# Reading the interface of a minibinder designed against a RusA endonuclease

The target is a RusA family crossover junction endodeoxyribonuclease from Neisseriaceae, and the binder is an 82-residue helical minibinder.

Target sequence: MILLPYPISTNRYWRTFRGMTVVSKEAKAYKEQVAQIAQLSGCIKHNGDVSIDITLYPKRNKDGSPNAKVMDLDNCLKVVLDALQGVAYDNDKQIKRINARYGQEPKDGGAVFVVIEAFQAV

Starting binder: SELLRLYGIFRIAFEAANGEMLDDARKFARSEEEAELIDRLKEVVESSKTDEEKRRRLRKIYSEEYAEKAAREIEFYRRSQQ

Co-folded model of the target and the binder:
């Protein structure tokens, strides 16, 4: 189980240049943070199919309340699952189950809770 | 390793504000011992009056858990050599 930084937006992660999608410098930095945190937390790279659980925790306002402007779950998934490629698995086709939700606990800067486990059909 | 997993659990507790993150962690506990540990960490997070008190109490529990796991490993090696 891994606690990751709040994802950067999809338009900061991927940039479009002349009809091509390219990975930004900010995306490289986020992926490096993800890799470091995953290694320190005992995350292994899976060779087989995986099941992934993700919870997106909101940013904290100055008054302690959760920030209402939270990233869409689908955008969160795009960034986090890409950042875990080469860390928890080699290919996103290994992902056979995704369970994603919003958390309610506000955190300074927000956070993403991630669990990656072997997927066992049946 | 068991020590890396212990560290990962404590990273979650260090970042937790009210205990929801530890409820998430508890859902994925691999043993009753690990579930009981997570329950202890949640009690610390919810009962600490300041972030400094929380960190101090968490560091104490981490030191105890690390020492216990190290002692188990030493005893295992002794028995495996008999």
């Amino acid at each position: 189980m891994i606690l990751l930084p709040y994802p950067i937006s999809t338009n900061r992660y991927w940039r479009t240049f002349r009809g091509m999608t390219v990975v930004s410098k900010e995306a490289k930095a986020y992926k490096e943070q993800v890799a470091q945190i995953a290694q320190l937390s005992g995350c292994i790279k899976h060779n087989g199919d995986v099941s992934i659980d993700i919870t997106l925790y909101p940013k904290r306002n100055k008054d302690g309340s959760p920030n209402a402007k939270v990233m869409d779950l689908d955008n969160c998934l795009k960034v986090v699952l890409d950042a875990l490629q080469g860390v928890a698995y080699d290919n996103d086709k290994q992902i056979k189950r995704i369970n994603a939700r919003y958390g309610q606990e506000p955190k300074d800067g927000g956070a993403v809770f991630v669990v990656i486990e072997a997927f066992q059909a049946v | 390793s068991e020590l890396l997993r212990l560290y990962g659990i404590f990273r979650i507790a260090f970042e937790a504000a009210n205990g929801e993150m530890l409820d998430d962690a508890r859902k994925f506990a691999r043993s009753e011992e690990e579930a009981e540990l997570i329950d202890r960490l949640k009690e610390v997070v919810e009962s600490s009056k300041t972030d400094e008190e929380k960190r101090r109490r968490l560091r104490k529990i981490y030191s105890e858990e690390y020492a216990e796991k190290a002692a188990r490993e030493i005893e295992f090696y002794r028995r495996s050599q008999q």

The target's site has a largely hydrophobic middle (Met1, Leu3, Tyr57, Phe113, Val115), with charged Arg101 alongside. A helix carrying Leu40 forms one edge, and a loop carrying Gln104, Glu105 and Lys107 forms another. The binder covers it with its first two helices and the loop between them.

All structures and outcomes here are computed rather than measured, so each ranking is a prediction about binding. Every trial builds on the current lead, initially the starting binder, and is compared with it.

## 1. Arg5→Leu and Glu20→Arg

This pair ranks far worse, and no reliable bound structure emerges. The binder's Arg5 only grazes the target, whereas Glu20 forms a salt bridge with target Arg101 and hydrogen bonds to the backbone of Gln104 and Glu105. Arginine at 20 would replace that attraction with repulsion, making it the likelier culprit.

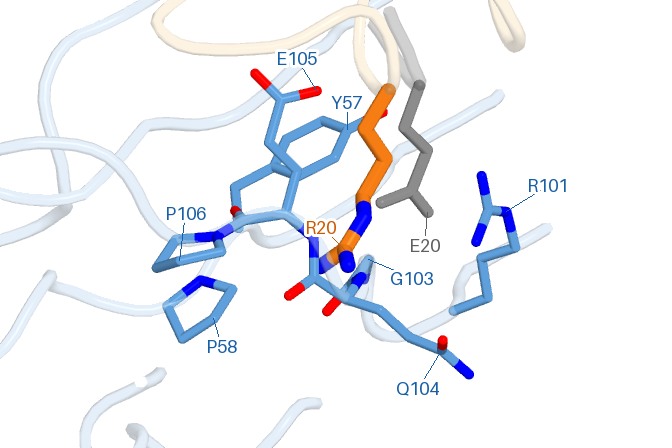
Glu20→Arg overlaid on the earlier pose near target Tyr57, Arg101 and Glu105, with the old side chain gray, the new one orange and target residues blue. These views use one predicted model apiece and draw its polar contacts as dashes; the description keeps to bonds found in a majority of the models.

## 2. Glu20→Leu

The swap ranks worse. Leucine in this helix 2 position touches target Glu105 but gives up glutamate's salt bridge, its hydrogen bonds and its contact with Tyr57. Elsewhere, binder Arg11 gains Ile37 while Ala25 loses Met1. In this setting, the lost polar bonds appear to go uncompensated.

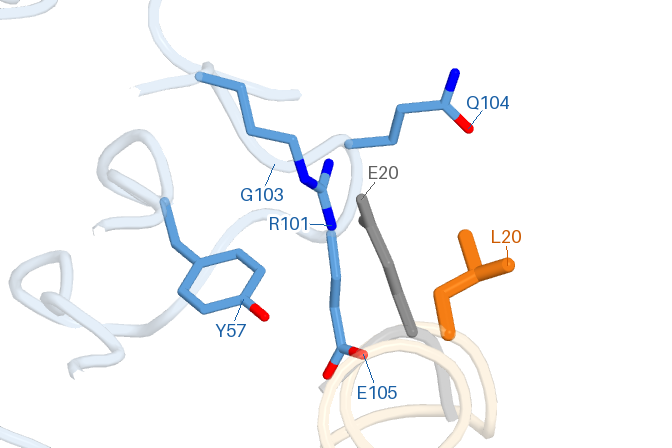
Glu20→Leu beside target Tyr57, Arg101, Gln104 and Glu105.

## 3. Tyr7→Gly and Ile9→Tyr

Together these rank far worse, leaving the binder's placement uncertain. Both sit in helix 1, where Tyr7 rests on target Leu40 and Ile9 merely brushes Met1. Glycine removes a hydrophobic contact and tends to destabilize helices, while tyrosine at 9 adds bulk. Either could be responsible.

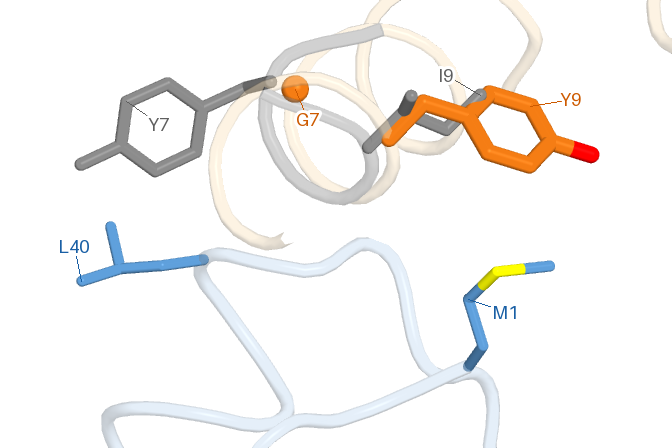
Tyr7→Gly and Ile9→Tyr with target Met1 and Leu40.

## 4. Glu20→Val and Asp24→Glu

The variant ranks far worse and has no dependable docked structure. Both original binder acids pair with target Arg101, and Asp24 also hydrogen bonds to Tyr57 and lies against Phe113. Valine removes one charge and glutamate moves the other outward, so the whole polar cluster may be disrupted.

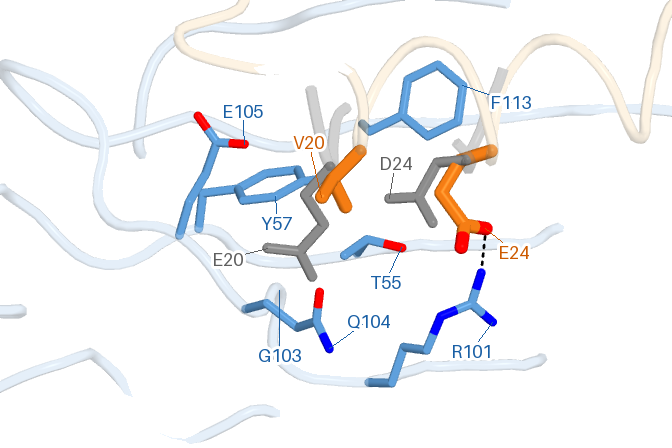
Glu20→Val and Asp24→Glu near target Tyr57, Arg101 and Phe113.

## 5. Glu20→Lys

On its own, this swap ranks far worse, with no trustworthy binding arrangement. Lysine would put a positive charge where glutamate pairs with target Arg101. Since neutral leucine costs less, repulsion probably adds to the loss of the salt bridge, which also fits trial 1.

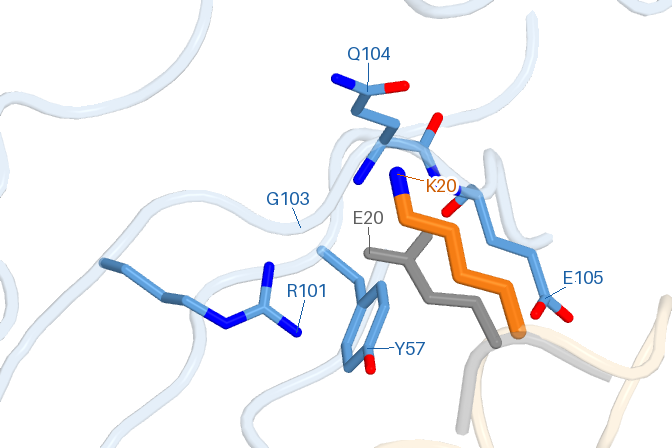
Glu20→Lys overlaid on the earlier pose, near target Tyr57, Arg101 and Glu105.

## 6. Ala17→Gly and Ala25→Leu

These swaps rank far worse. In the binder's loop, Gly17 keeps the backbone hydrogen bond to target Glu105 but loses alanine's close fit against it. Leu25 still meets Met1, yet the Ile12–Met1 and Phe28–Phe113 contacts disappear, as does binder Glu15's salt bridge to Lys107. A looser loop or a wedging leucine could explain this.

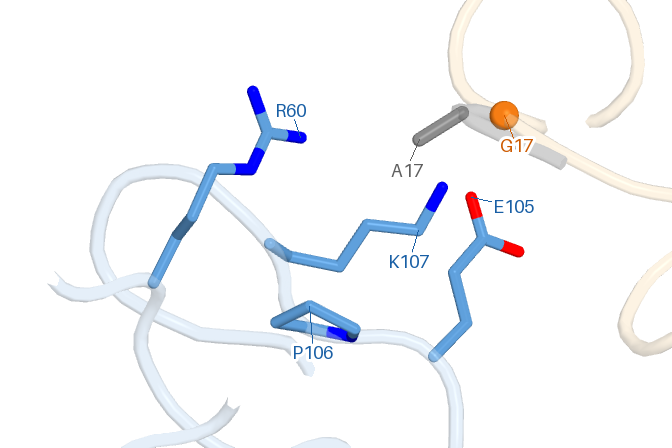
Ala17→Gly next to target Glu105, Pro106 and Lys107.

## 7. Leu4→Arg and Lys27→Arg

The combination ranks better and becomes the current lead. Arg4 keeps leucine's contacts with target Leu40 and Gly42 and extends to Gln39, while binder Arg11 picks up Ile37. A long side chain with a polar tip plausibly suits this edge. Arg27, like the lysine, sits near the target's like-charged Arg101. Neither swap can take the credit alone.

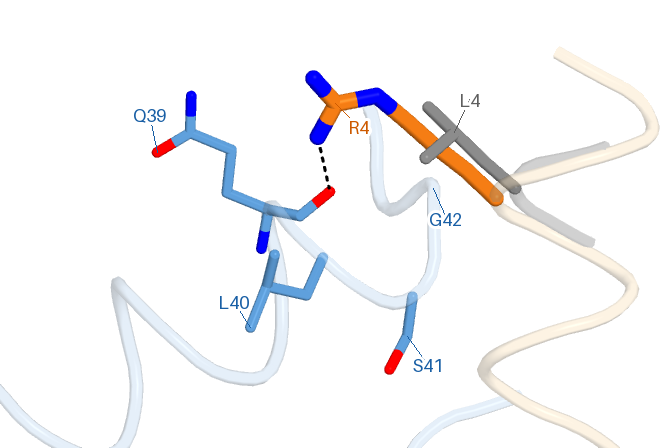
Leu4→Arg along target Gln39, Leu40, Ser41 and Gly42.

## 8. Arg4→His and Glu15→Ser

This variant ranks far worse. His4 leaves the target's Leu40 edge and turns up at Pro5, suggesting that the binder has shifted. Ser15 makes no consistent contact, where glutamate lies against Leu3 and forms a salt bridge with Lys107. Both ends of helix 1 thus lose their original partners.

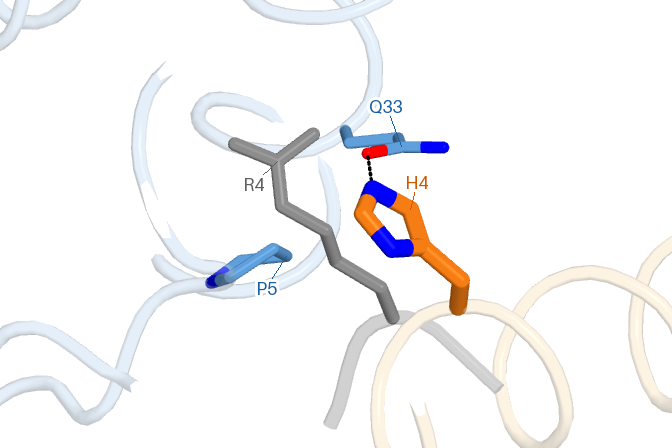
Arg4→His near target Pro5 and Gln33, with the old binder overlaid on the new pose.

## 9. Met21→Leu and Arg27→Gln

The result ranks far worse. Leu21 retains target Leu3 and Tyr57 but trades Lys107 for Phe113, and binder Glu15 loses Lys107 too, salt bridge included. Gln27 removes a like-charge pairing with Arg101 without making any lasting contact. Branched leucine may fit less well than flexible methionine, though that is not isolated here.

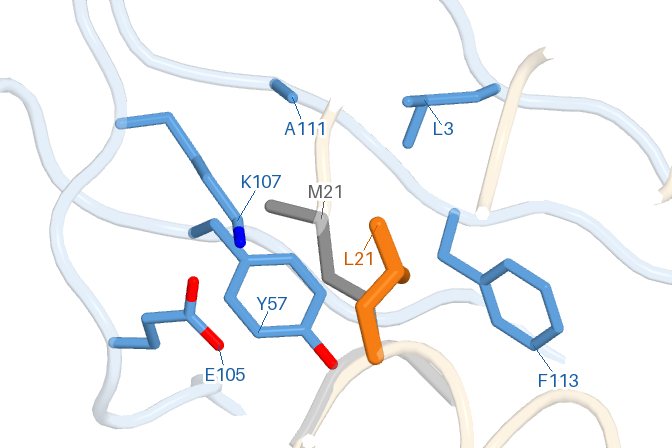
Met21→Leu among target Leu3, Tyr57, Lys107 and Phe113.

## 10. Ala17→Pro

Proline ranks better and is carried forward. It lies against target Lys107 instead of Glu105 and, lacking an amide hydrogen, cannot donate a backbone hydrogen bond. Binder residues 17, 18 and 20 all lose main-chain bonds to Glu105, but Glu20's like-charge approach to that residue also disappears. That relief, or a stiffer loop, may outweigh the losses.

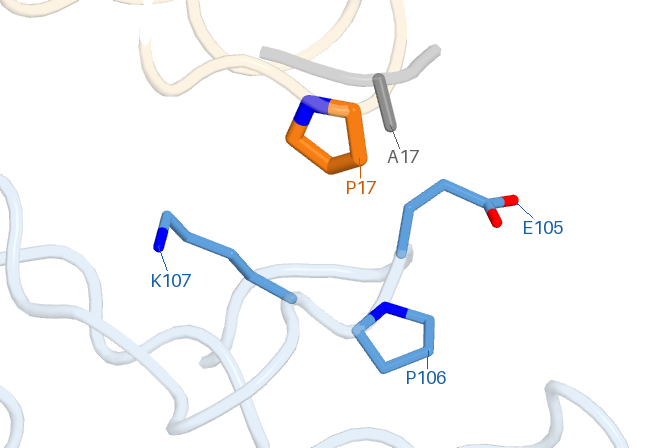
Ala17→Pro beside target Glu105, Pro106 and Lys107.

## 11. Asn18→Ser and Glu20→Leu

The pair ranks better, giving a new current lead. Ser18 hydrogen bonds to target Glu105, which asparagine only touches in the previous lead. Leu20 surrenders the Arg101 salt bridge and settles against Glu105. Binder Pro17 now touches Glu105 too, and Met21's backbone bonds to it. Arg5 gains Met1 as Ala25 loses it.

The same leucine ranks worse in trial 2, so context seems to matter: the remodelled loop may hold Glu105 well enough to make Glu20 dispensable.

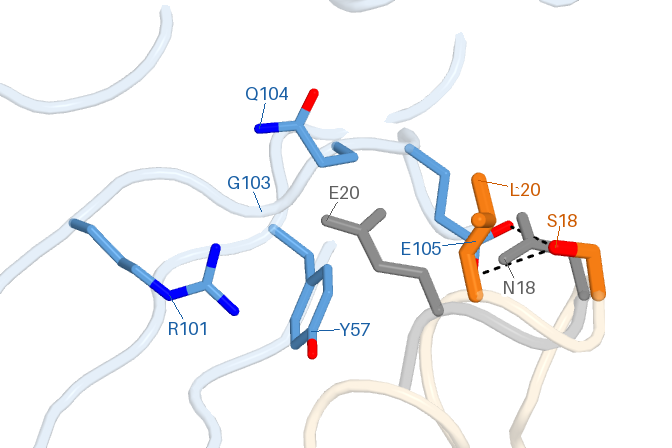
Asn18→Ser and Glu20→Leu near target Tyr57, Arg101 and Glu105.

## 12. Arg11→Gln and Met21→Glu

These rank far worse, and the prediction settles on no convincing complex. Binder Arg11 hydrogen bonds to the backbone of target Leu3 and reaches Ile37, a span glutamine may be too short for. Met21 covers Leu3 and Tyr57, a hydrophobic spot where a charged glutamate would probably be costly.

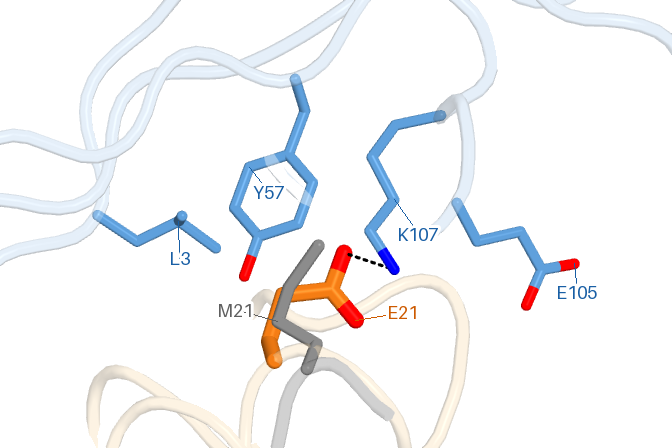
Met21→Glu with target Leu3, Tyr57, Glu105 and Lys107.

## 13. Glu15→Asp

Aspartate ranks worse. It still touches target Leu3 and Lys107, but the salt bridge to Lys107 is gone. The charge is unchanged and the side chain is one methylene shorter, so reach appears to matter here.

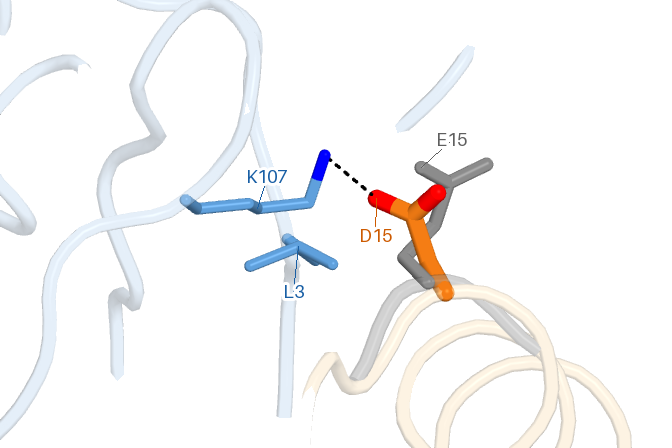
Glu15→Asp with target Leu3 and Lys107.

## 14. Pro17→Ser and Ala25→Val

The two swaps rank far worse. Ser17 hydrogen bonds to target Arg60, abandoning proline's contacts with Glu105 and Lys107. Val25 presses on Met1 and Phe113, which alanine only skims. Meanwhile binder Arg4 loses Leu40, Arg5 loses Met1 and Met21 loses its bond to Glu105, so a snugger local fit seems to come with a poorer overall seating.

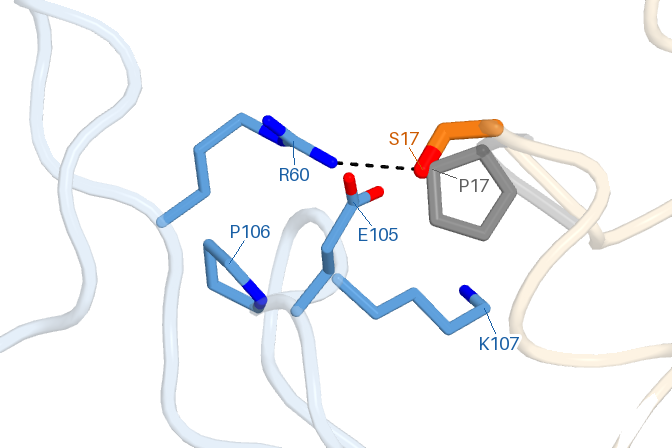
Pro17→Ser near target Arg60, Glu105 and Lys107.

## 15. Arg4→Asn

The ranking is about the same, and the current lead keeps Arg4. Asparagine preserves the contacts with target Leu40 and Gly42 and adds a hydrogen bond to the Leu40 backbone, without evident benefit. Positive charge therefore looks unnecessary at this position.

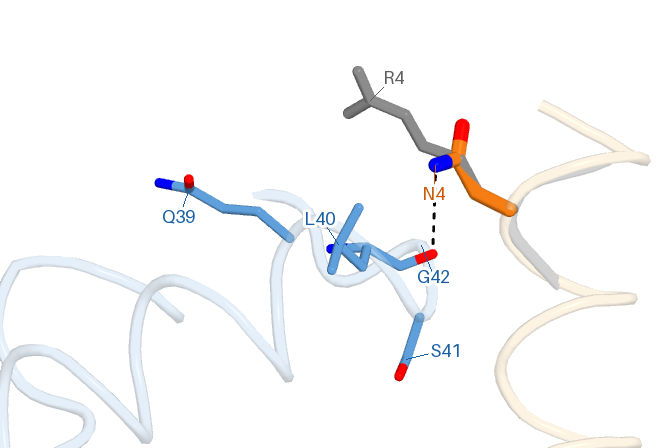
Arg4→Asn along target Gln39, Leu40, Ser41 and Gly42.

## 16. Tyr7→Pro and Glu34→Arg

This design ranks far worse. Pro7 hardly reaches target Leu40, where tyrosine sits firmly, and it may distort helix 1: binder Arg5 loses Met1 and Arg11 loses its bond to Leu3. Position 34, in helix 3, only grazes Met1 either way. New bonds from binder Asp24 to Gln104 and Arg30 to Glu117 do not compensate.

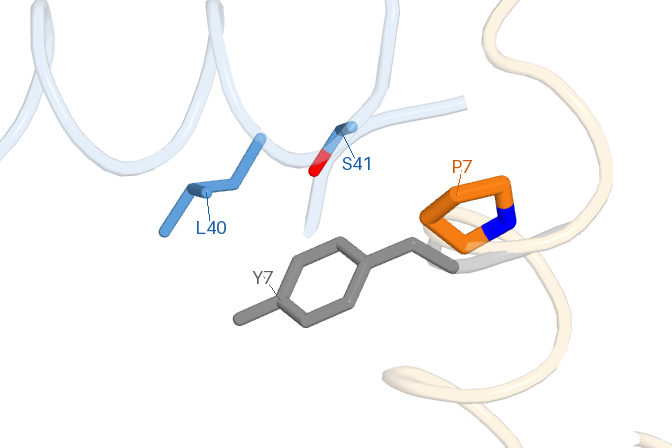
Tyr7→Pro beside target Leu40 and Ser41.

## 17. Ser18→Glu and Met21→Leu

Combined, they rank far worse. Glu18 replaces serine's hydrogen bond to target Glu105 with a like-charge encounter, and binder Pro17 slips off Lys107. Leu21 keeps methionine's contacts with Leu3, Tyr57 and Glu105. Repulsion at 18 is the clearer suspect, although Leu21 also features in trial 9.

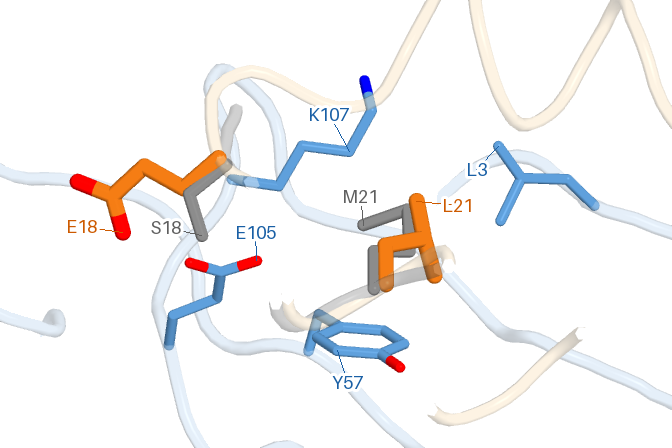
Ser18→Glu and Met21→Leu with target Leu3, Tyr57, Glu105 and Lys107.

## 18. Pro17→Lys and Ala25→Val

The variant ranks far worse. Lys17 leaves target Glu105 and Lys107 and only brushes Arg60 and Asp108. Val25 again presses on Met1 and Phe113, while binder Arg4 loses Leu40, Ile12 loses Met1 and Met21 loses its bond to Glu105. As in trial 14, losing proline cannot be separated from enlarging residue 25.

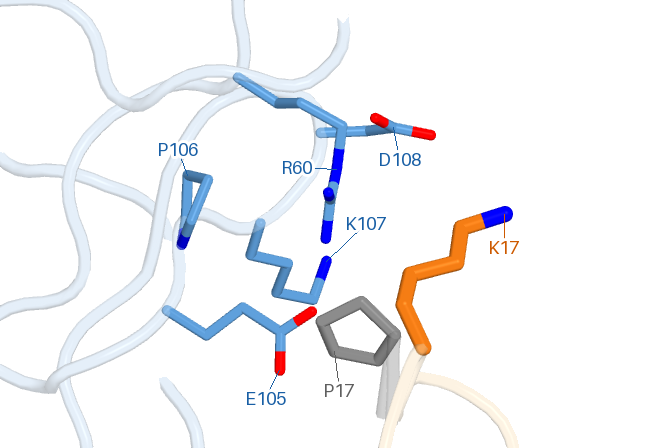
Pro17→Lys near target Arg60, Glu105, Lys107 and Asp108.

## 19. Arg11→Lys

Lysine ranks about level, so Arg11 stays. It keeps the hydrogen bond to the backbone of target Leu3 and the contact with Ile37. It no longer rests on Leu3, but binder Ile12 now does. Either long, basic side chain seems able to do this job.

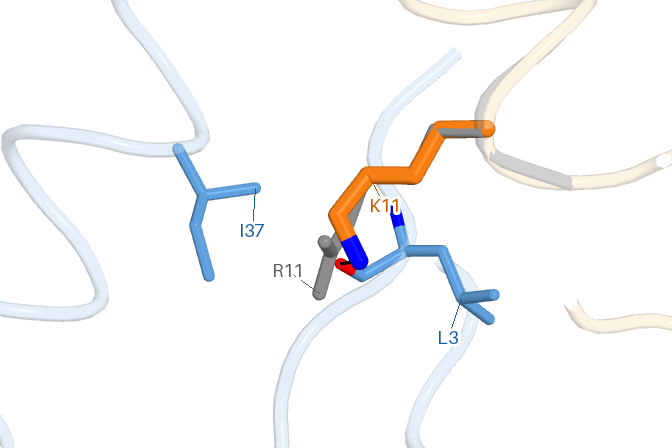
Arg11→Lys with target Leu3 and Ile37.

## What this target wants from a binder

The best design comes from trial 11 and carries Leu4→Arg, Ala17→Pro, Asn18→Ser, Glu20→Leu and Lys27→Arg. It ranks far better than the start, with a confidently predicted interface.

Final binder: SELRRLYGIFRIAFEAPSGLMLDDARRFARSEEEAELIDRLKEVVESSKTDEEKRRRLRKIYSEEYAEKAAREIEFYRRSQQ

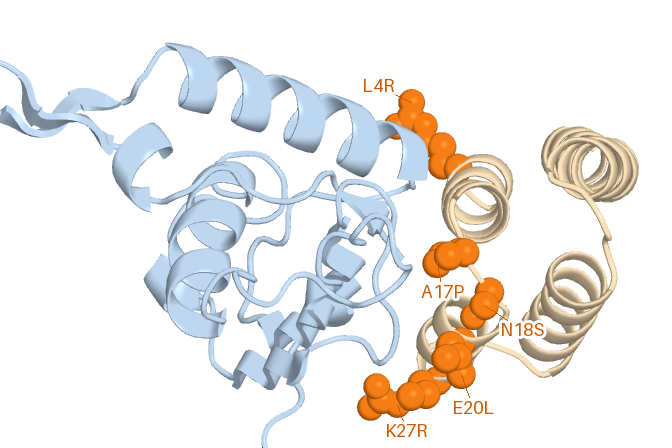
The final complex, with the target pale blue, the binder pale orange and side chains that differ from the start as orange spheres.

The predictions favor hydrophobic cover for the middle of the site, supplied by binder Ile12, Met21 and Phe28, with Tyr7 on target Leu40. Binder Asp24 bonds to Tyr57 and Arg101. Most of this is read from the structures, since none of these positions is changed alone.

Along helix 1, they favor arginine or lysine at 11 to reach the backbone of target Leu3, and glutamate at 15 to reach Lys107. Position 4 accepts arginine or asparagine. Against the target's Glu105 loop, the preferred arrangement is proline at 17 and a small hydrogen bond donor at 18, with leucine at 20 doing well only in that company.

The clearest things to avoid are a positive charge at binder position 20 and a shortened acid at 15. Paired swaps also argue, less firmly, against glycine or proline at 7, an acid at 18, replacing Met21 and enlarging Ala25.